# Tuning a nanobody against a gamma-butyrobetaine hydroxylase-like domain

The starting design was a 112-residue nanobody (VHH), modelled with its three CDRs and part of its framework against helices and loops of a gamma-butyrobetaine hydroxylase-like N-terminal domain-containing protein from Betaproteobacteria. All structures and binding effects here came from computation, not experiment.

Target sequence: MSAAPGRSQASSHRSPQGEGTPVSADAVHPVDIVHHQASGQLDIGWSDGLQASMSSRDLRCACRCAACVKLRRDGLGPTPPATTRMTELHPVGEFGLQLCFDDGHDRGIYPWPYLRELSSTLASEA

Starting nanobody: EVQLVESGGGLVQAGGSLRLSCVASGITFRGISMAWYRQPPGNERDWVATIILRGTEYADSVKGRFTVSRDNAKNTLYLQMNSLEPEDTATYYCWDNYNSIWGQGTLVTVSS

In silico complex, binder last:
């Protein structure tokens, strides 16, 4: 990658959509995934035409891992700052994505149905 | 900038019902993760329920009696409280996790 664009918006963050994503009979699946490191946005294009752009902060607030569940029950968070940035995303088999954030949190697994729900909720004004 | 305003509290007999509302406003309100907490008189604030999108979780003491829900078009979070007990007496607070903002609270008093 040259430094001219700052970073590729269509870089290696694209997942191989037809290969390892055994979506259930419900059938909607991602076809395009772009992580914009400068803005912190995660863009997902879905097979039914929905286009979503979700901020790192929104995704961090939506984490459902056991540690985040406990923090909410205890009234302790998670309360990510506006500057929160997703640093990495990793496919988890055919299940979904692991999202890693600049606060060191990497335990969040986001199933494709959950990412679709987030996409639908957040994309209505994008 | 984000503001949360609870309403719907009041005095109710044991076994009765109330519905609390929390209306949110502000350009940075996202509404993804919201919760209800309560503070009984003279005690610490306790978690009641959380909603993240369609997913809900409840404290054991209220499970089956309380239902959290939301209306995104109105930026409103609800807490339907049924089968109220005197132990449910508290000031109830709405919490917006994204902005780390509490509402002002609404008092619920359950008489025996």
């Amino acid at each position: 990658m040259s430094a001219a664009p700052g970073r590729s918006q269509a870089s290696s963050h694209r997942s191989p959509q037809g290969e390892g994503t055994p979506v259930s009979a419900d059938a909607v699946h991602p076809v395009d995934i772009v992580h914009h490191q400068a803005s912190g946005q995660l863009d997902i294009g879905w097979s039914d035409g929905l286009q979503a752009s979700m901020s790192s902060r929104d995704l961090r607030c939506a984490c459902r891992c056991a540690a985040c569940v406990k923090l909410r029950r205890d009234g302790l968070g998670p309360t990510p700052p506006a500057t929160t940035r997703m640093t990495e995303l990793h496919p988890v088999g055919e299940f979904g994505l692991q999202l890693c954030f600049d606060d060191g949190h990497d335990r969040g697994i986001y199933p494709w149905p959950y990412l679709r729900e987030l996409s639908s909720t957040l994309a209505s004004e994008a | 900038e984000v503001q949360l305003v609870e309403s719907g509290g009041g005095l109710v007999q044991a076994g009765g019902s109330l519905r609390l509302s929390c209306v949110a406003s502000g350009i940075t309100f996202r509404g993804i993760s919201m919760a209800w907490y309560r503070q009984p008189p003279g005690n610490e604030r306790d978690w009641v329920a959380t909603i993240i999108l369609r997913g809900t979780e409840y404290a054991d003491s209220v499970k089956g009696r309380f239902t959290v829900s939301r209306d995104n078009a109105k930026n409103t979070l609800y807490l339907q409280m049924n089968s109220l007990e005197p132990e449910d007496t508290a000031t109830y607070y709405c919490w917006d996790n994204y902005n780390s903002i509490w509402g002002q609270g609404t008092l619920v008093t359950v008489s025996s």

Numbering runs sequentially along each chain, without an antibody scheme. In CDR1, Arg30 paired with target Asp58, and Ile32 rested against target Asp58, Ala62 and Leu122. CDR2 laid Leu53 along the target helix bearing Tyr114 to Thr121, while its Arg54 and Glu57 formed salt bridges with target Glu117 and Arg73, respectively. CDR3 placed Tyr98 by target Arg57, Asp58 and Cys61, with Trp95 and Asn97 reaching the target loop around Pro78 and Thr79. Framework Tyr37 and Trp47 met the target between Arg72 and Gly75.

Each design was made by swapping binder residues in the parent, meaning the best design up to that point.

## 1. p.Arg30Met/p.Tyr98Trp

Arg30 had the salt bridge to target Asp58, and Tyr98 lay against target Arg57, Asp58 and Cys61. The model suggested that this pair severely hindered recognition, so the parent stayed. No reliable bound structure emerged. Losing a charge pair or enlarging the neighbouring ring could each have been responsible.

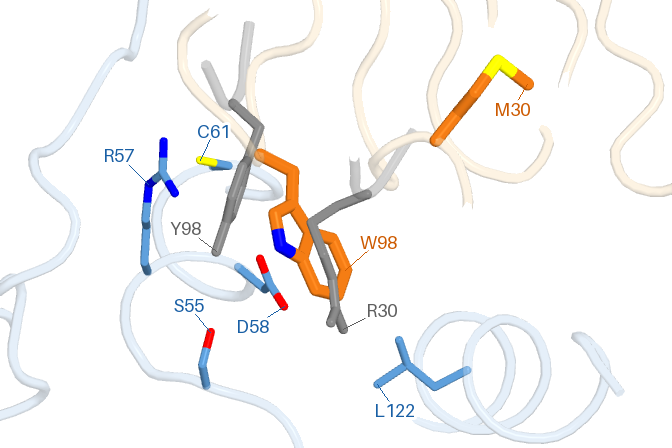
p.Arg30Met/p.Tyr98Trp, with old side chains in gray, new ones in orange, and target residues including Arg57, Asp58 and Cys61 in blue. The close-ups each come from a single predicted structure, whose polar contacts are dashed; the text goes by what most predictions agree on, which may be fewer bonds.

## 2. p.Arg54Ser

Arg54 leaned on target Glu117 and formed a salt bridge with it. Introduced into the parent, serine produced a large gain in predicted binding and was kept.

Ser54 hydrogen-bonded to target Glu117 through both backbone and side chain, and binder Tyr98 gained a hydrogen bond to target Asp58. A short hydroxyl side chain probably let the loop settle closely around the carboxylate, without the cost of immobilizing a long, flexible arginine.

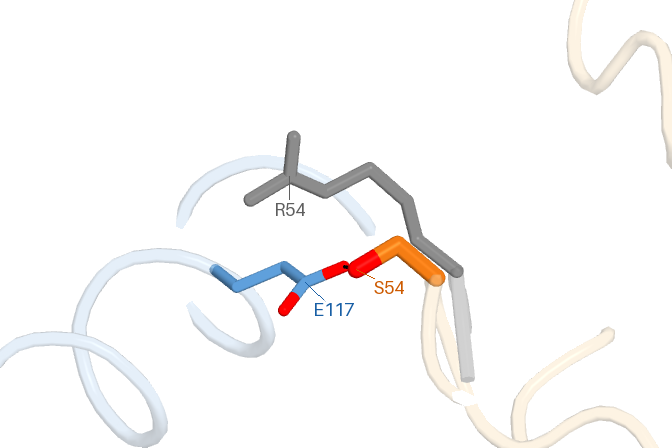
p.Arg54Ser beside target Glu117.

## 3. p.Gly31Pro

Gly31 had no persistent contact with the target. The computed verdict on proline was beneficial, and this design became the parent. Pro31 met target Glu125, while binder Ser100 picked up target Thr79. Besides adding contact surface, proline restricts the backbone, which may have held CDR1 nearer its bound shape.

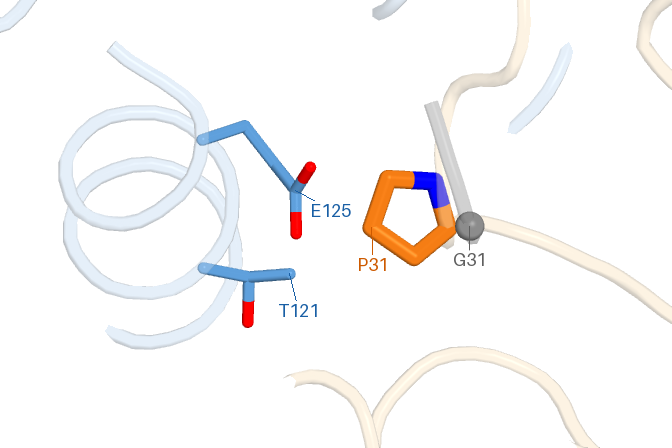
p.Gly31Pro with target Thr121 and Glu125.

## 4. p.Gly55His/p.Ser100Asn

Gly55 made no lasting contact, and Ser100 touched target Thr79. Modelling suggested that these swaps enhanced recognition, and both were carried forward.

His55 hydrogen-bonded to target Arg64 and Glu117 and rested against target Arg64 and Tyr114, whereas Asn100 simply kept serine's contact. Elsewhere, binder Ser33 bonded to target Arg72, and binder Trp95 reached target Gly75 and Leu76. Histidine, with its flat polar ring, looked the likelier contributor, but neither swap was tested alone.

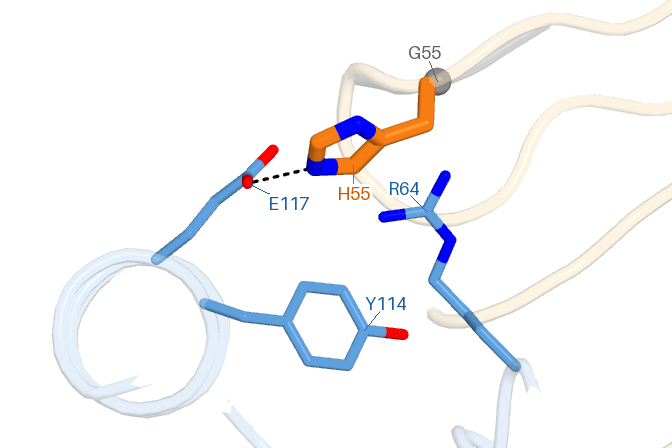
p.Gly55His among target Arg64, Tyr114 and Glu117.

## 5. p.Tyr98Phe/p.Asn100Tyr

Tyr98 hydrogen-bonded to target Asp58 beside Arg57 and Cys61, and Asn100 touched target Thr79. Placed in the parent, the swaps produced a large loss in predicted binding and were dropped.

Phe98 lost target Asp58, Tyr100 kept target Thr79, and binder Trp95 came away from target Gly75, Leu76 and Gly77. Either the missing hydroxyl or a bulky ring displacing CDR3 could have explained it.

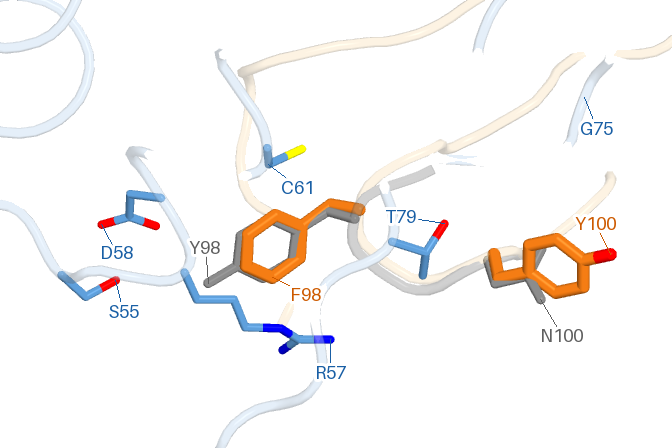
p.Tyr98Phe/p.Asn100Tyr with target Arg57, Asp58, Cys61, Gly75 and Thr79.

## 6. p.Thr50Ile/p.Ile52Pro

Thr50 only grazed target Arg72, while Ile52 sat against target Ala62 and Arg64. This design was predicted to be detrimental, and the parent stood.

Ile50 reached target Arg72 and Arg73, but Pro52 lost target Ala62. Binder Tyr37 traded its packing against target Gly75 for a bond to the backbone of target Arg73. Proline may have distorted CDR2, or isoleucine may have shifted the fit.

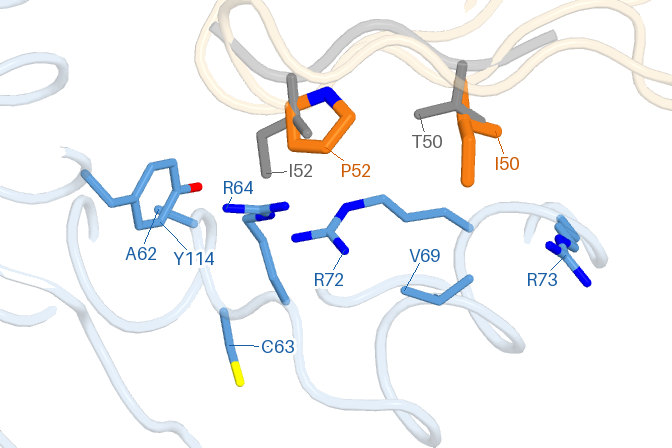
p.Thr50Ile/p.Ile52Pro near target Ala62, Arg64, Arg72 and Arg73.

## 7. p.Tyr98Phe

This swap removed only the hydroxyl that bonded to target Asp58. The model suggested that recognition was essentially unaffected, and tyrosine stayed.

Phe98 lost that partner but kept its backbone bond to target Arg57 and its packing against target Arg57 and Cys61. The hydroxyl thus seemed dispensable, pointing to binder Tyr100, alone or in combination, as the trouble in design 5.

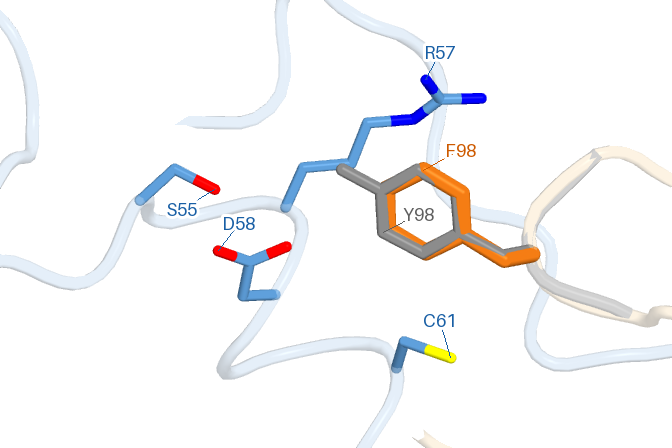
p.Tyr98Phe beside target Arg57, Asp58 and Cys61.

## 8. p.Leu53Glu/p.Trp95Glu

Leu53 nestled among target Tyr114, Glu117, Leu118 and Thr121, and Trp95 covered target Gly75 to Gly77. Together the glutamates produced a steep loss in predicted binding and were discarded.

The nanobody could not be placed with confidence. Both swaps put charge where hydrophobic surface had been, one next to target Glu117, so desolvation and repulsion were plausible causes, though the blame could not be divided.

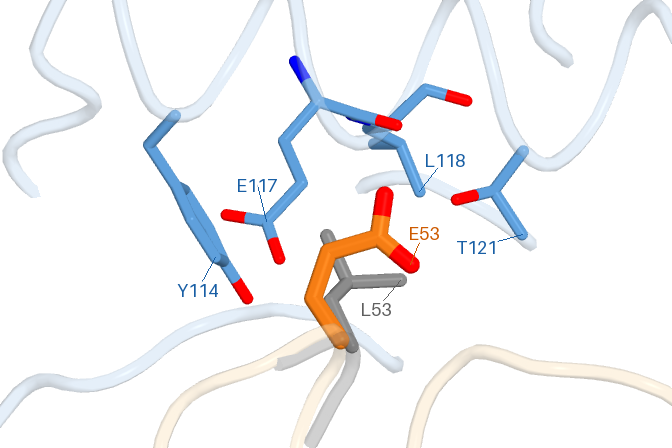
p.Leu53Glu, with the variant overlaid on the earlier design's pose, near target Tyr114, Glu117, Leu118 and Thr121.

## 9. p.Leu53Gln/p.Tyr98Asn

Leu53 lay along the target helix from Tyr114 to Thr121, and Tyr98 covered target Arg57, Asp58 and Cys61. The computed verdict was strongly detrimental, leaving the parent in place.

Gln53 hydrogen-bonded to target Thr121 but lost target Tyr114 and Glu117. Asn98 kept the backbone bond, yet its packing shrank to target Cys61. The salt bridges from binder Arg30 and Glu57 also disappeared. Polar amides apparently replaced nonpolar surface poorly at one or both sites.

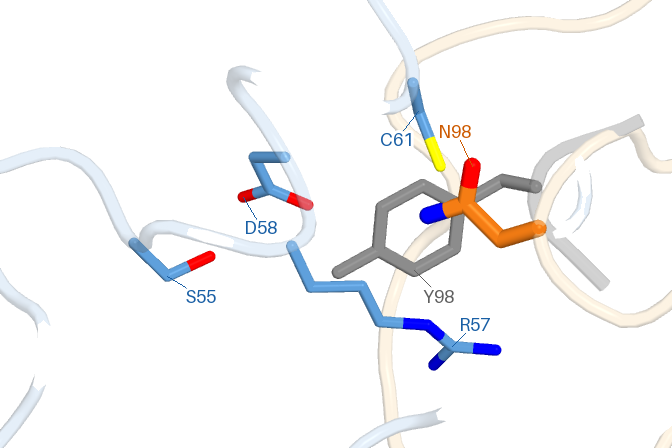
p.Tyr98Asn with target Arg57, Asp58 and Cys61.

## 10. p.His55Glu

His55 bridged target Arg64 and Glu117 and touched target Tyr114. According to the model, glutamate left recognition about the same, so histidine remained. Glu55 formed a salt bridge with target Arg64, which presumably made up for the ring's lost contacts.

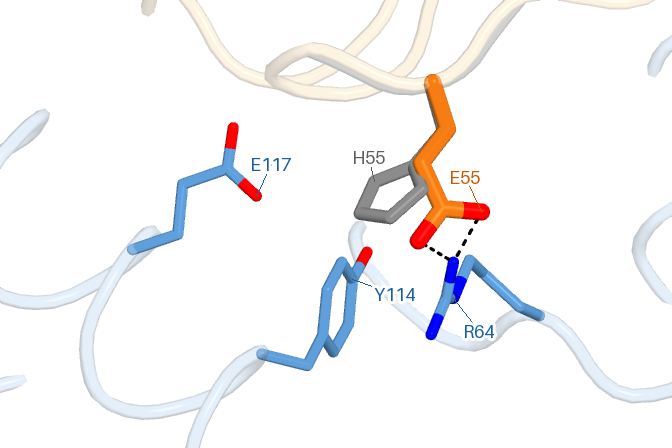
p.His55Glu near target Arg64, Tyr114 and Glu117.

## 11. p.Ile52Arg

Ile52 fitted against target Ala62 and Arg64. Introduced into the parent, arginine produced a large loss in predicted binding and was rejected. There was no trustworthy complex to inspect, but a long cation probably suited neither the space by the alanine nor the charge of the target's arginine.

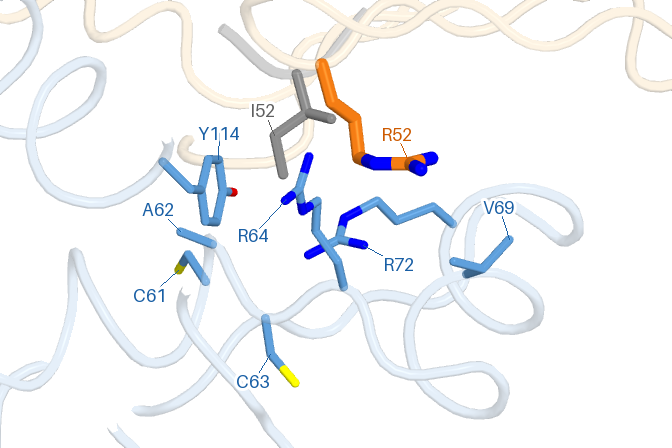
p.Ile52Arg with target Ala62, Arg64, Val69 and Arg72.

## 12. p.Ser54His/p.Tyr98Lys

Ser54 hydrogen-bonded to target Glu117, and Tyr98 engaged target Arg57, Asp58 and Cys61. The prediction for this design came out detrimental, and neither swap was kept.

His54 made no stable contact, and binder His55 lost its bond to target Arg64. Lys98 gained a salt bridge to target Asp58 but brought positive charge close to target Arg57. That repulsion, the lost CDR2 bonds, or both likely outweighed the new pairing.

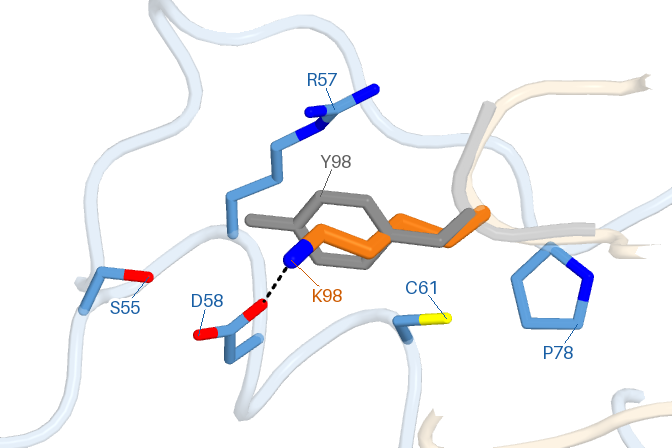
p.Tyr98Lys beside target Arg57, Asp58 and Cys61.

## 13. p.Glu57Gln

Binder Glu57 formed a salt bridge with target Arg73. The model suggested that neutralizing it had little effect on recognition, and the parent was retained. Gln57 merely brushed target Val69 and Arg73, while binder Trp95 gained contact with target Arg72. The bridge may have been worth little, as is common where water competes for both charges.

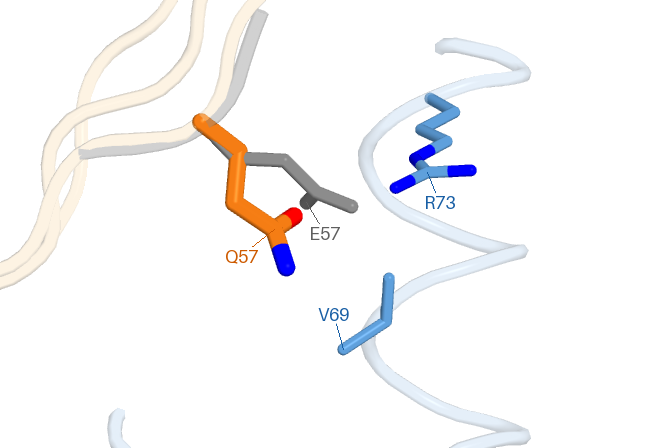
p.Glu57Gln with target Val69 and Arg73.

## 14. p.Leu53Arg

Leu53 contacted target Tyr114, Glu117, Leu118 and Thr121. Putting arginine there produced a loss in predicted binding, so leucine stayed.

Arg53 found a salt bridge with target Asp58 but kept only target Leu118 among the old partners. Binder Ile32 lost target Ala62, and binder Ser33 and Tyr37 lost hydrogen bonding to target Arg72 and Gly75, respectively. Accommodating the charge seemingly disturbed the wider interface.

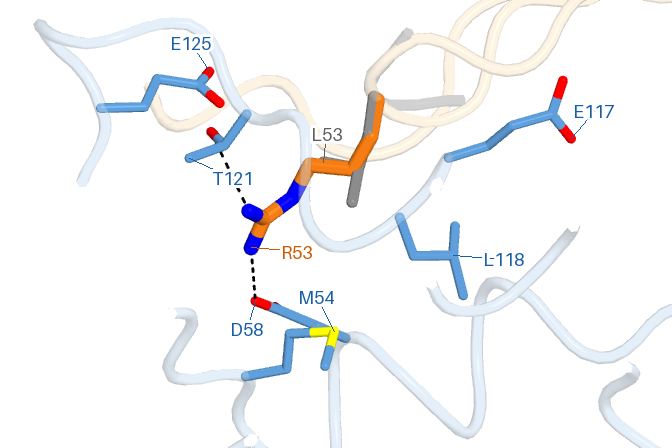
p.Leu53Arg, with the old binder overlaid on the new pose, near target Asp58, Glu117, Leu118 and Thr121.

## 15. p.Leu53Ile

Here Leu53, lying against the target helix from Tyr114 to Thr121, was exchanged for its isomer. The computed verdict was inconsequential, and the parent stood. Ile53 kept the same partners, with small contact gains and losses elsewhere, suggesting that size and hydrophobicity mattered more than branching.

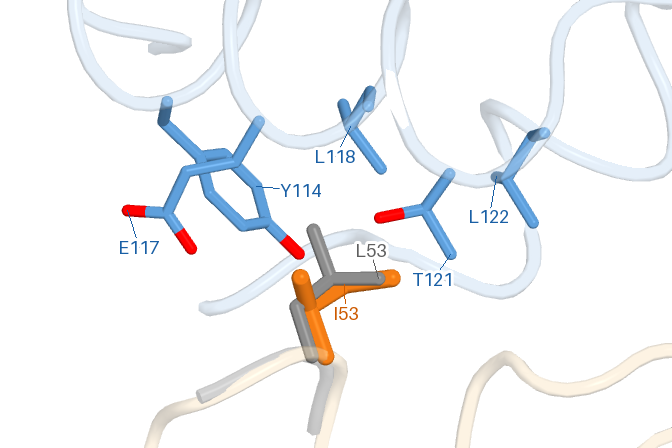
p.Leu53Ile among target Tyr114, Glu117, Leu118 and Thr121.

## 16. p.Leu53Tyr

An aromatic ring replaced Leu53 at its seat among target Tyr114, Glu117, Leu118 and Thr121. The model suggested that this greatly hindered recognition, and it was not adopted.

Tyr53 lay further along the helix, on target Leu118, Thr121 and Leu122, and binder His55 lost its bond to target Glu117. The ring was probably too large for leucine's niche.

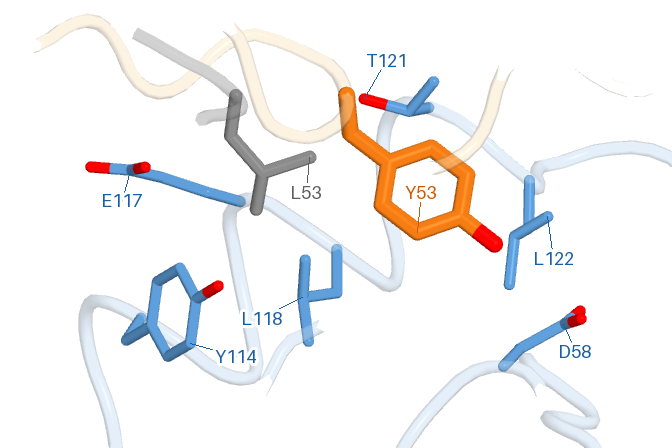
p.Leu53Tyr with target Tyr114, Glu117, Leu118, Thr121 and Leu122.

## The best design and what the target preferred

Design 4 was the best overall, carrying p.Gly31Pro/p.Arg54Ser/p.Gly55His/p.Ser100Asn. Its predicted binding was far better than the start's, and its interface was modelled with confidence.

Final nanobody: EVQLVESGGGLVQAGGSLRLSCVASGITFRPISMAWYRQPPGNERDWVATIILSHTEYADSVKGRFTVSRDNAKNTLYLQMNSLEPEDTATYYCWDNYNNIWGQGTLVTVSS

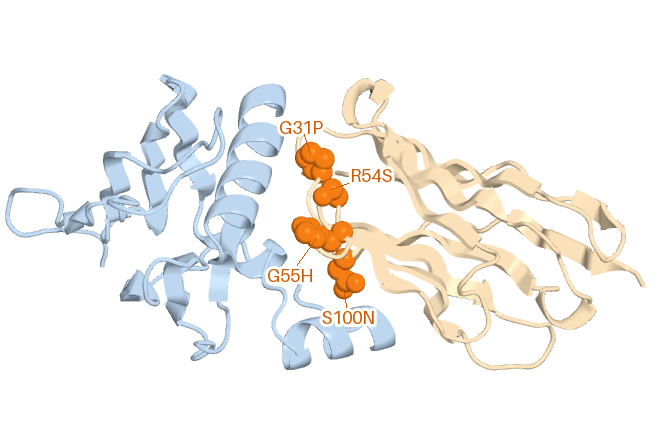
The whole final complex, with the target pale blue, the binder pale orange, and side chains that differ from the start as orange spheres.

The predictions favored an interface built around CDR2: isoleucine at binder position 52, a medium aliphatic side chain at 53, and a small hydrogen-bonding serine at 54 facing target Glu117. At 55, histidine and glutamate served about equally as partners for target Arg64. They also favored proline at binder position 31 and tyrosine or phenylalanine at 98, while the charge at 57 appeared optional. Binder Arg30, Ile32, Tyr37, Trp47 and Trp95 supplied further contacts, although none was tested on its own.

The predictions argued against arginine at binder positions 52, 53 or 54, and against tyrosine at 53. On the less direct evidence of paired swaps, they also discouraged tyrosine at 100 and polar replacements at 53, 95 and 98. Overall, they favored snug nonpolar packing and short hydrogen-bonding side chains over salt bridges gained at the expense of fit.